# Binding ferrous iron transport protein A: a minibinder, mutation by mutation

A phenylalanine near the N terminus of ferrous iron transport protein A, from Cyanobacteriota, is the landmark of this binding site. A 63-residue minibinder surrounds its ring with side chains, lays its first helix along the neighbouring nonpolar surface, and pairs its third strand with a target strand through backbone hydrogen bonds.

Target sequence: MFNRFTVAGAALQVLNVGDRGTIARFTETDSQILSHLQSLGLTQGKTIAVTQRHPNFMIRTEDGHLTLPPLLVSAIYVRLVGPQSDLEERNSRQNLER

Starting binder: SPYEAGLTREDVEDISELIYAVFGVDVIVESAIRDGRFFSLLLLDKDTGERIKVFVERLDAPQ

The two are predicted to dock like this:
Amino acid sequence: MFNRFTVAGAALQVLNVGDRGTIARFTETDSQILSHLQSLGLTQGKTIAVTQRHPNFMIRTEDGHLTLPPLLVSAIYVRLVGPQSDLEERNSRQNLER
Amino acid sequence: SPYEAGLTREDVEDISELIYAVFGVDVIVESAIRDGRFFSLLLLDKDTGERIKVFVERLDAPQ
Repeated sequence: MFNRFTVAGAALQVLNVGDRGTIARFTETDSQILSHLQSLGLTQGKTIAVTQRHPNFMIRTEDGHLTLPPLLVSAIYVRLVGPQSDLEERNSRQNLER
Repeated sequence: SPYEAGLTREDVEDISELIYAVFGVDVIVESAIRDGRFFSLLLLDKDTGERIKVFVERLDAPQ
């Protein structure tokens, strides 16, 4: 009845520390930015986890840790992982107990 | 405009409530692009003025 919608994905900048996602697409942006993303191994299908949001946005990938400048962060869309998504578990279960 | 994508006023309200429940952010839905049962949303955070991109799926509407 309520929430005829569910969150399927989000811009990387909205994920909290500890959230995980799979890179789904990039926004239309400068070719230099897209090339930079690719050089960092940030390609479609890559799984990332947010490790820090401030003062610099940092992620962990299977290849290691990366610090991302704001322009790169804003260029990335991630898909939240289904049953294994910590985001879904964090919101629905833990919020109810607190 | 989210309505160009076929969302109703009630849809927009449901989405806003969902975003608040999931992210704790009070938003305005500025625009949407439909892709089947998915919507790519551009949201405005009312408190910070930041724009946020979220992708939502419409669950079955049993009509």

All structures and outcomes here are computed predictions, not laboratory measurements. Each round mutates the reference, meaning the best binder so far, and is judged against it. The starting design is the first reference.

## Round 1: Arg58Met

Binder Arg58, on strand 3, rests against the target's landmark Phe5 and lies near the like charge of target Arg4. In which direction does Arg58Met push predicted binding?

Result: Nowhere; it stays about level, and the reference is unchanged. Methionine keeps the Phe5 contact and removes the charge conflict, but binder Asp14 loses its salt bridge to Arg4, and binder Val22 its contacts with target Leu87 and Asn91. These effects may cancel.

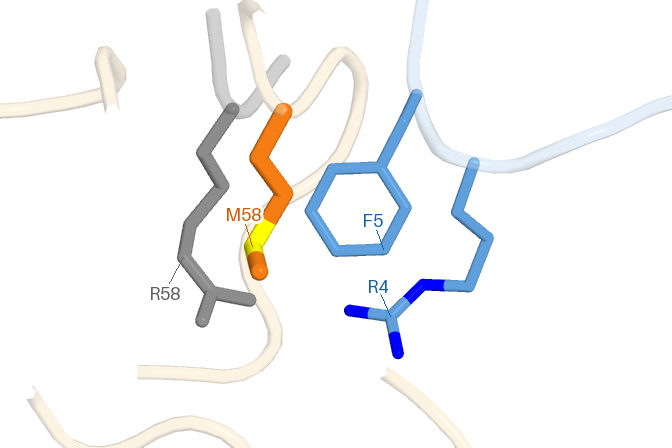
Arg58Met beside target Arg4 and Phe5, with the old side chain gray, the new one orange and target residues blue. In every panel, a dashed line is a polar contact in that particular model; some don't hold up in repeat predictions, and the text doesn't count them.

## Round 2: Asp14Gln/Phe55Tyr

Binder Asp14, in helix 1, forms a salt bridge with target Arg4 and touches Phe5. Binder Phe55, on strand 3, lies against target Ala8 and Gly9 and pairs with their backbone. Is Asp14Gln/Phe55Tyr a gain or a loss?

Result: Seemingly neither; the prediction is a wash, and the pair is dropped. Gln14 trades the salt bridge for hydrogen bonds with target Asn3 and the Arg4 backbone, while Tyr55 keeps the strand pairing and reaches target Tyr77. The new contacts may simply compensate for the old.

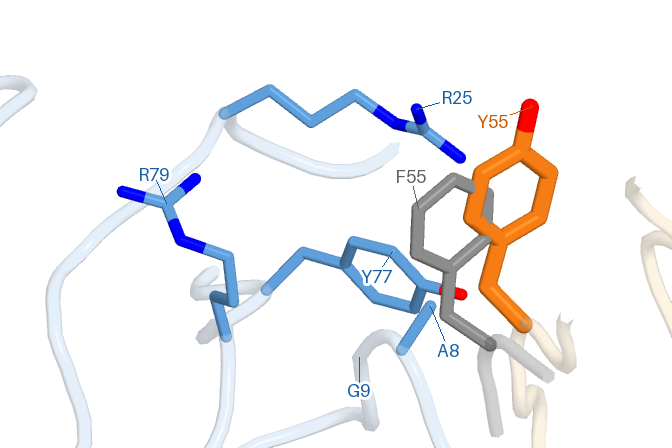
Phe55Tyr with target Ala8, Gly9, Arg25, Tyr77 and Arg79.

## Round 3: Leu7Trp/Phe55Arg

Binder Leu7, in a loop, touches target Phe5, while binder Phe55 runs alongside target Ala8 and Gly9. Is Leu7Trp/Phe55Arg likely to strengthen binding?

Result: No, it is predicted to weaken it, and the reference stands. The variant has no reliable placement on the target, so its contacts cannot be read. Tryptophan may crowd Phe5, or arginine may suit the surface near target Arg79 poorly, but the two effects cannot be separated.

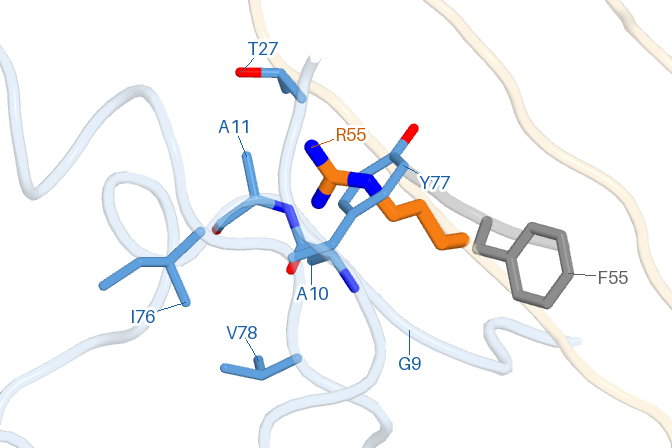
Phe55Arg laid onto the reference's pose, near target Gly9, Ala10, Ala11, Thr27 and Tyr77.

## Round 4: Leu18Tyr/Leu59Tyr

Binder Leu18, in helix 1, covers target Phe5, Thr6 and Val7. Binder Leu59, in the loop after strand 3, touches target Arg4, Phe5 and Thr6 and pairs with the Arg4 backbone. Which way does Leu18Tyr/Leu59Tyr push binding?

Result: Downward, by prediction, so neither mutation is kept. No dependable bound arrangement emerges. A bulky ring with a polar tip may fit badly where Leu18 sits, although either tyrosine could be responsible.

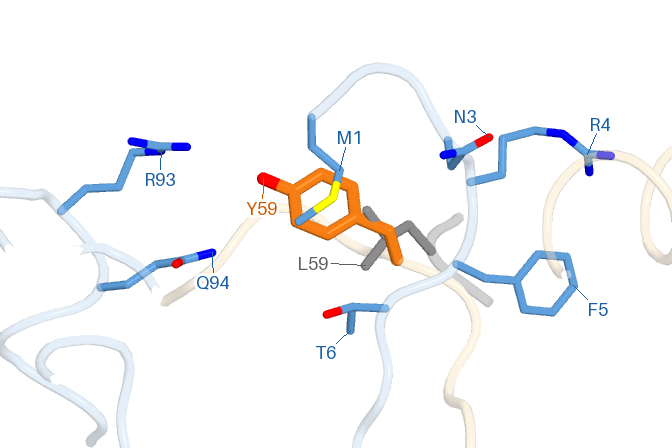
Leu59Tyr with target residues including Asn3, Arg4, Phe5 and Thr6.

## Round 5: Ala21His

Binder Ala21, in helix 1, only grazes target Asn91. Does Ala21His amount to a gain or a loss?

Result: Apparently neither; predicted binding is much the same, and alanine stays. Histidine reaches target Glu88, but other contacts lapse, including binder Val22's backbone hydrogen bond to Asn91. This edge position seems to have room for a larger residue without rewarding it.

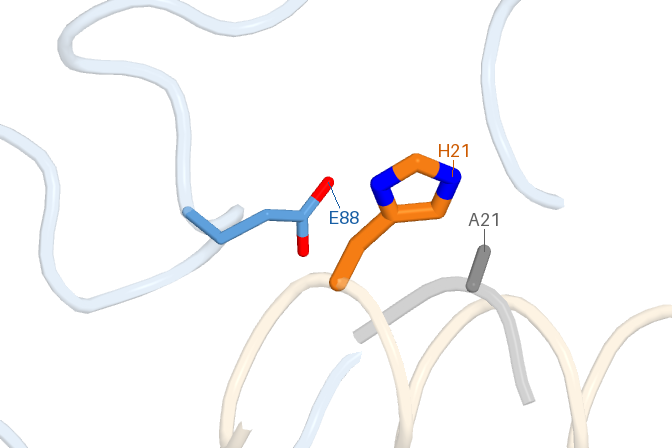
Ala21His beside target Glu88.

## Round 6: Phe38Tyr

Binder Phe38, on strand 2, leans on target Ala8. Is Phe38Tyr likely to tighten binding?

Result: No, it is predicted to be neutral, and the reference holds. Tyrosine makes the same Ala8 contact, suggesting that the ring does the work and the hydroxyl adds little.

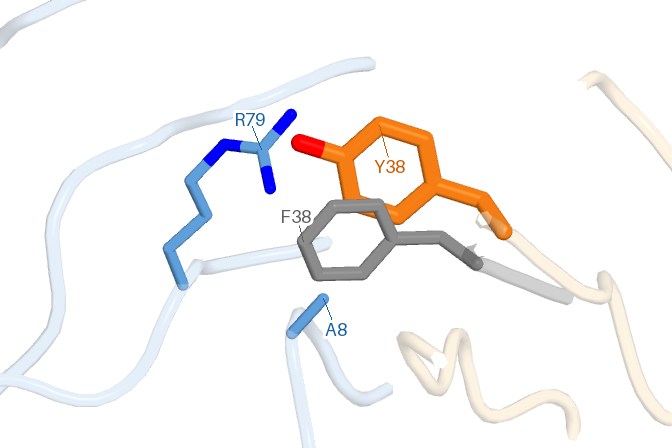
Phe38Tyr with target Ala8 and Arg79.

## Round 7: Glu17Leu

Binder Glu17, in helix 1, makes only glancing contact with target Asn3. In which direction does Glu17Leu move binding?

Result: Nowhere much in the prediction, so glutamate remains. Leucine finds no consistent partner on the target, and the position probably lies outside the working interface.

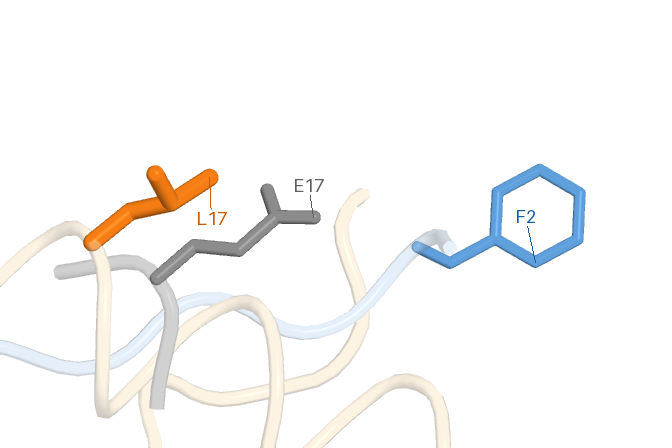
Glu17Leu with target Phe2.

## Round 8: Asp14Asn/Ile15Met

Binder Asp14 and Ile15, both in helix 1, touch target Phe5, and the aspartate also pairs with target Arg4. Is Asp14Asn/Ile15Met a gain or a loss?

Result: Seemingly a wash for computed binding, and neither is retained. Both new residues still meet Phe5, though the salt bridge goes and binder Leu7 loses touch with the ring. As in round 2, this salt bridge appears dispensable.

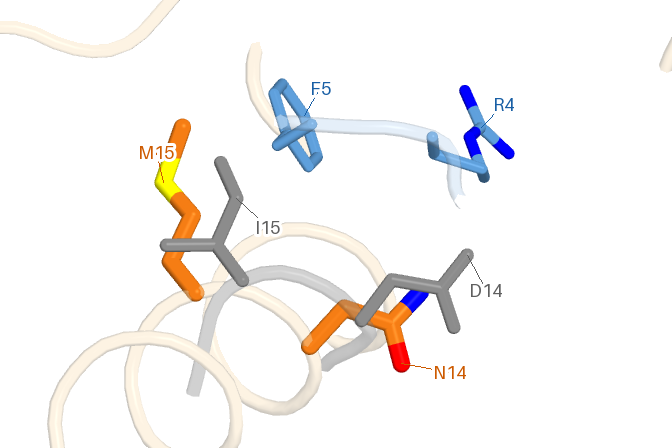
Asp14Asn/Ile15Met with target Arg4 and Phe5.

## Round 9: Phe23Val/Glu57Pro

Binder Phe23, at the end of helix 1, sits against target Val7 and Val14. Binder Glu57, on strand 3, pairs backbone to backbone with target Thr6. Is Phe23Val/Glu57Pro likely to strengthen binding?

Result: No, modelled binding weakens, and the pair is discarded. The binder's position becomes uncertain. Valine offers less nonpolar surface than phenylalanine, and proline lacks the amide hydrogen used in strand pairing, so either could plausibly do harm.

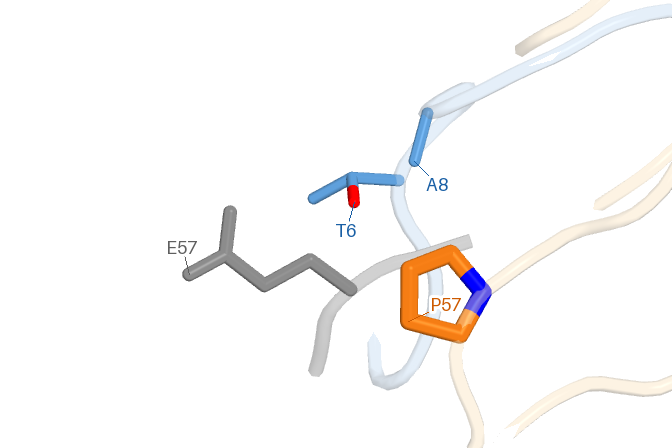
Glu57Pro with target Thr6 and Ala8.

## Round 10: Leu59Glu

The binder's loop residue Leu59 contacts target Arg4, Phe5 and Thr6, with a backbone hydrogen bond to Arg4. Which way does Leu59Glu push binding?

Result: Upward, by a large predicted margin, and this variant becomes the reference. Glutamate gives up Phe5, keeps the other contacts and adds a hydrogen bond to Thr6. Binder Arg58 no longer sits close to Arg4, and binder Val22 and Phe23 gain target Gln84 and Leu15, respectively. A negatively charged hydrogen-bond acceptor probably suits this threonine and arginine better than leucine does.

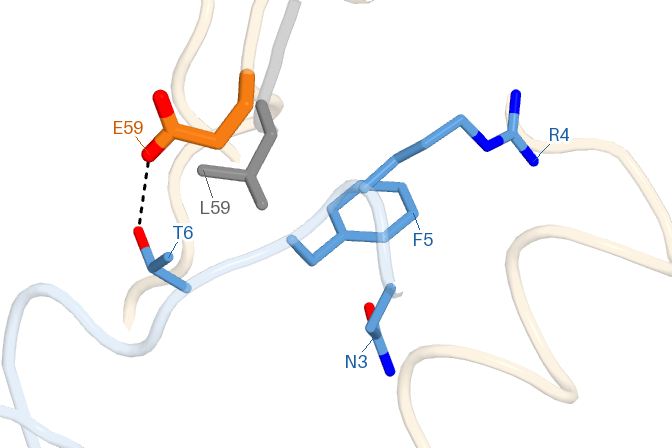
Leu59Glu with target Asn3, Arg4, Phe5 and Thr6.

## Round 11: Phe23Leu

Binder Phe23 now nestles among target Val7, Ala10, Val14, Leu15 and Leu80, with a backbone hydrogen bond to Asn16. Is Phe23Leu a gain or a loss?

Result: Seemingly a large loss in predicted binding, so phenylalanine stays. The variant cannot be placed on the target with any certainty. Since leucine is also hydrophobic, this pocket probably needs the size and flat shape of the ring.

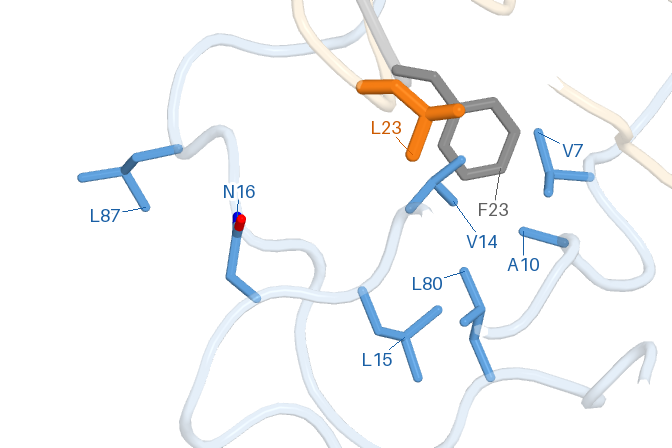
Phe23Leu among target Val7, Ala10, Val14, Leu15, Asn16, Leu80 and Leu87.

## Round 12: Val25Arg

Binder Val25, in the loop after helix 1, just brushes target Val14. Is Val25Arg likely to improve binding?

Result: No, it is predicted to weaken it greatly, and the reference stands. Arginine touches Val14 and hydrogen-bonds to its backbone, but approaches the positive charge of target Arg53. Binder Tyr20 and Gly24 also lose backbone hydrogen bonds to target Asn91. In this background, those costs may outweigh the new bond.

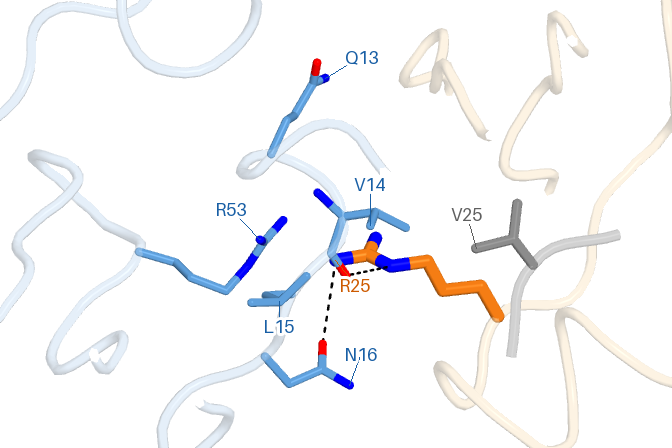
Val25Arg with target Gln13, Val14, Leu15, Asn16 and Arg53.

## Round 13: Ile52Leu/Phe55Glu

On binder strand 3, Ile52 touches target Val14. Binder Phe55 now rests on target Gly9 and Tyr77 and pairs with the backbone of Ala8 and Gly9. In which direction does Ile52Leu/Phe55Glu push binding?

Result: Upward in the prediction, and both mutations join Leu59Glu in the reference. Leu52 meets target Gln13 as well as Val14. Glu55 preserves the strand pairing, touches Ala8 and adds a backbone hydrogen bond to Tyr77. Broader packing or an acid near target Arg79 may help, but neither mutation is tested alone.

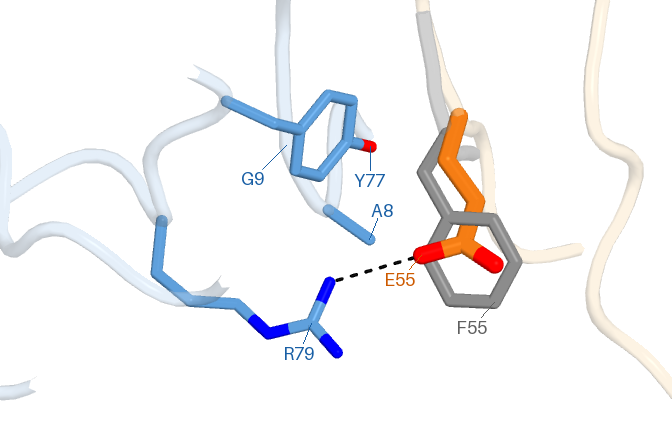
Phe55Glu with target Ala8, Gly9, Tyr77 and Arg79.

## Round 14: Glu10Asp/Glu57Lys

Binder Glu10, in helix 1, hardly reaches target Arg4, while binder Glu57 pairs with the backbone of target Thr6. Is Glu10Asp/Glu57Lys a gain or a loss?

Result: Seemingly a large loss in computed binding, and both are dropped. The two positions keep their contacts, which leaves the result largely unexplained, although binder Phe23 and Val25 lose target Leu15 and Arg98, respectively. Added positive charge facing an arginine-bearing surface is one possible cause.

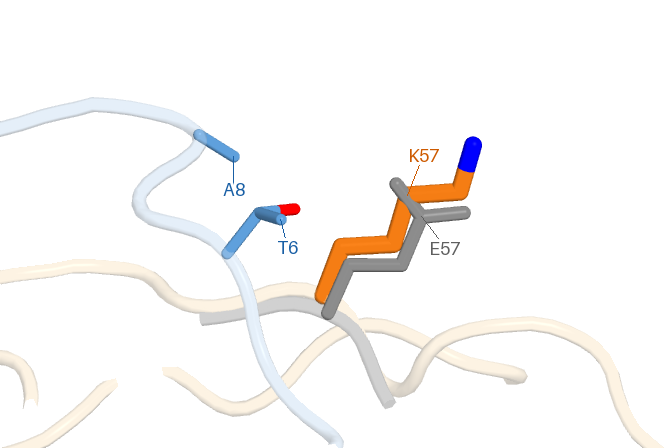
Glu57Lys with target Thr6 and Ala8.

## Round 15: Val25Arg/Lys53Leu

Binder Val25 now touches target Arg98, and binder Lys53, on strand 3, pairs with the backbone of target Ala11. Is Val25Arg/Lys53Leu likely to strengthen binding?

Result: Yes, the prediction improves, and both mutations enter the reference. Leu53 keeps the backbone pairing and settles against target Thr27. Binder Arg25 touches target Val14 and hydrogen-bonds to the Gln13 backbone, still close to target Arg53.

Val25Arg fares badly alone in round 12, so context appears to matter. Here the bonds to target Asn91 survive, and removing the lysine offsets the added charge. Leucine may supply the gain, or the altered background may accommodate arginine better.

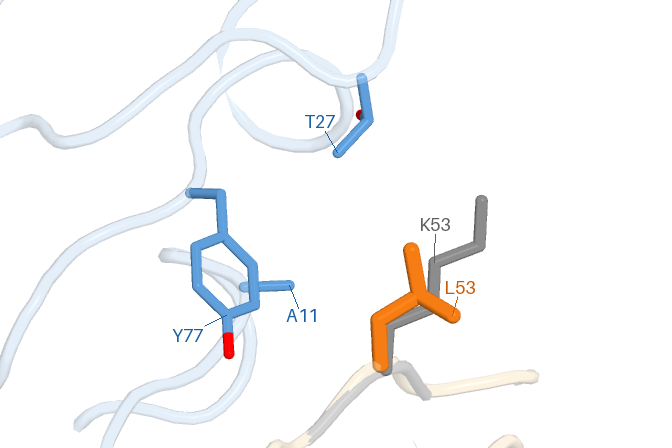
Lys53Leu with target Ala11, Thr27 and Tyr77.

## Round 16: Phe23Gln/Arg51Gln

Binder Phe23 fills the pocket of target Val7, Ala10, Val14 and Leu15, while binder Arg51, on strand 3, skims target Gln13. Which way does Phe23Gln/Arg51Gln push binding?

Result: Steeply downward, as modelled, and the reference holds. Gln23 gains a hydrogen bond to target Asp19 but retains only Val14 among those nonpolar partners, and binder Tyr20 and Ala21 lose their bonds to target Asn91. Gln51 stays marginal. Given round 11, the missing ring is the likelier cause.

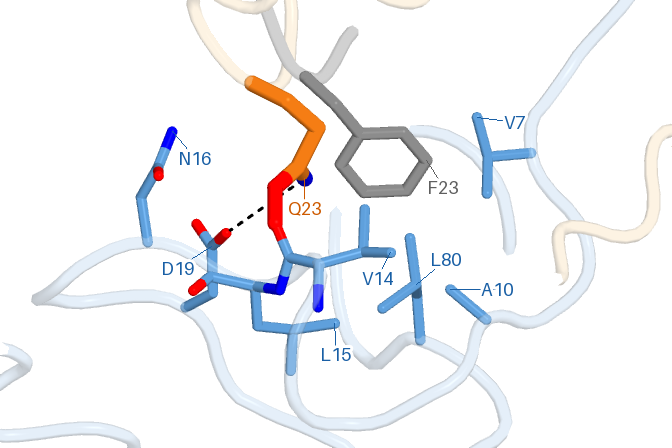
Phe23Gln among target Val7, Ala10, Val14, Leu15, Asn16, Asp19 and Leu80.

## Round 17: Leu52Thr/Arg58Glu

On binder strand 3, Leu52 contacts target Gln13 and Val14, and Arg58 touches target Phe5 near the like charge of Arg4. Is Leu52Thr/Arg58Glu a gain or a loss?

Result: Seemingly neither; predicted binding is about equal, and the reference stays. Both positions keep their packing partners, and Glu58 forms a salt bridge with Arg4, while binder Leu53 loses target Thr27. Together with round 1, this suggests that the charge at binder position 58 matters little, though the threonine could mask a benefit.

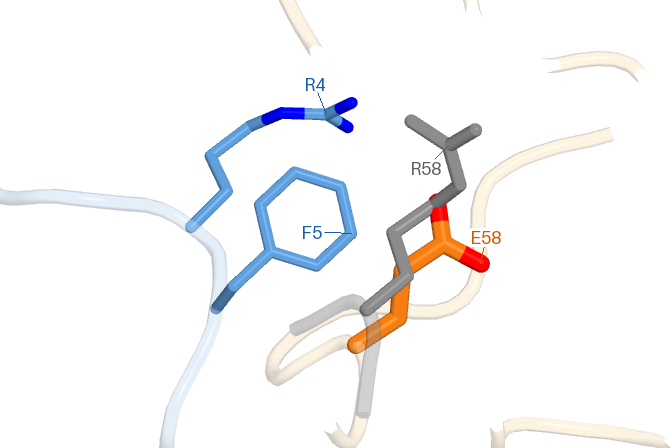
Arg58Glu with target Arg4 and Phe5.

## What this target wants from a binder

The best design carries Val25Arg/Ile52Leu/Lys53Leu/Phe55Glu/Leu59Glu. It is predicted to bind far better than the start, with a confidently modelled interface.

Final binder: SPYEAGLTREDVEDISELIYAVFGRDVIVESAIRDGRFFSLLLLDKDTGERLLVEVEREDAPQ

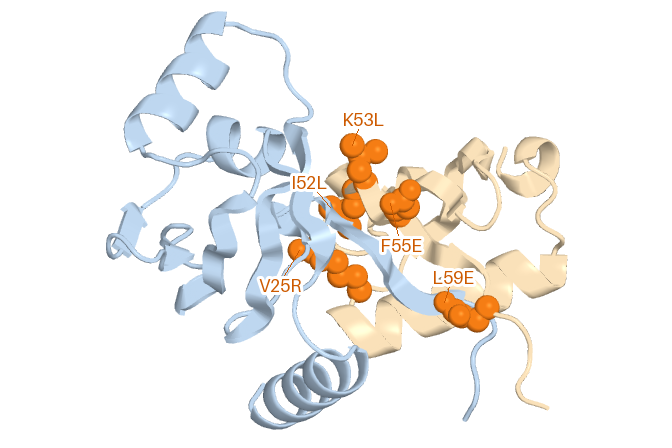
The final complex, with the target pale blue, the binder pale orange and side chains that differ from the start as orange spheres.

The predictions favor a binder strand that pairs with the target backbone between Arg4 and Ala11, through binder positions 53, 55, 57 and 59. Beside it, nonpolar binder residues Leu7, Ile15, Leu18 and Phe39 surround target Phe5. Binder position 23 does best as phenylalanine, filling the pocket around target Val7 and Val14.

The clearest single gain is glutamate at binder position 59, which hydrogen-bonds to target Thr6. Binder Leu52 with Glu55 is favored as a pair, and in the final model that glutamate forms a salt bridge with target Arg79. Binder Arg25 is favored only in the design that also carries Leu53. Binder positions 14, 17, 21, 38 and 58 tolerate the substitutions tried, without predicted benefit.

The predictions argue against a smaller or polar residue at binder position 23, and against Val25Arg unaccompanied. With less certainty, because the mutations come in pairs, they also disfavor large aromatics at binder positions 7, 18 and 59, proline at 57, and positive charge at 55 or 57.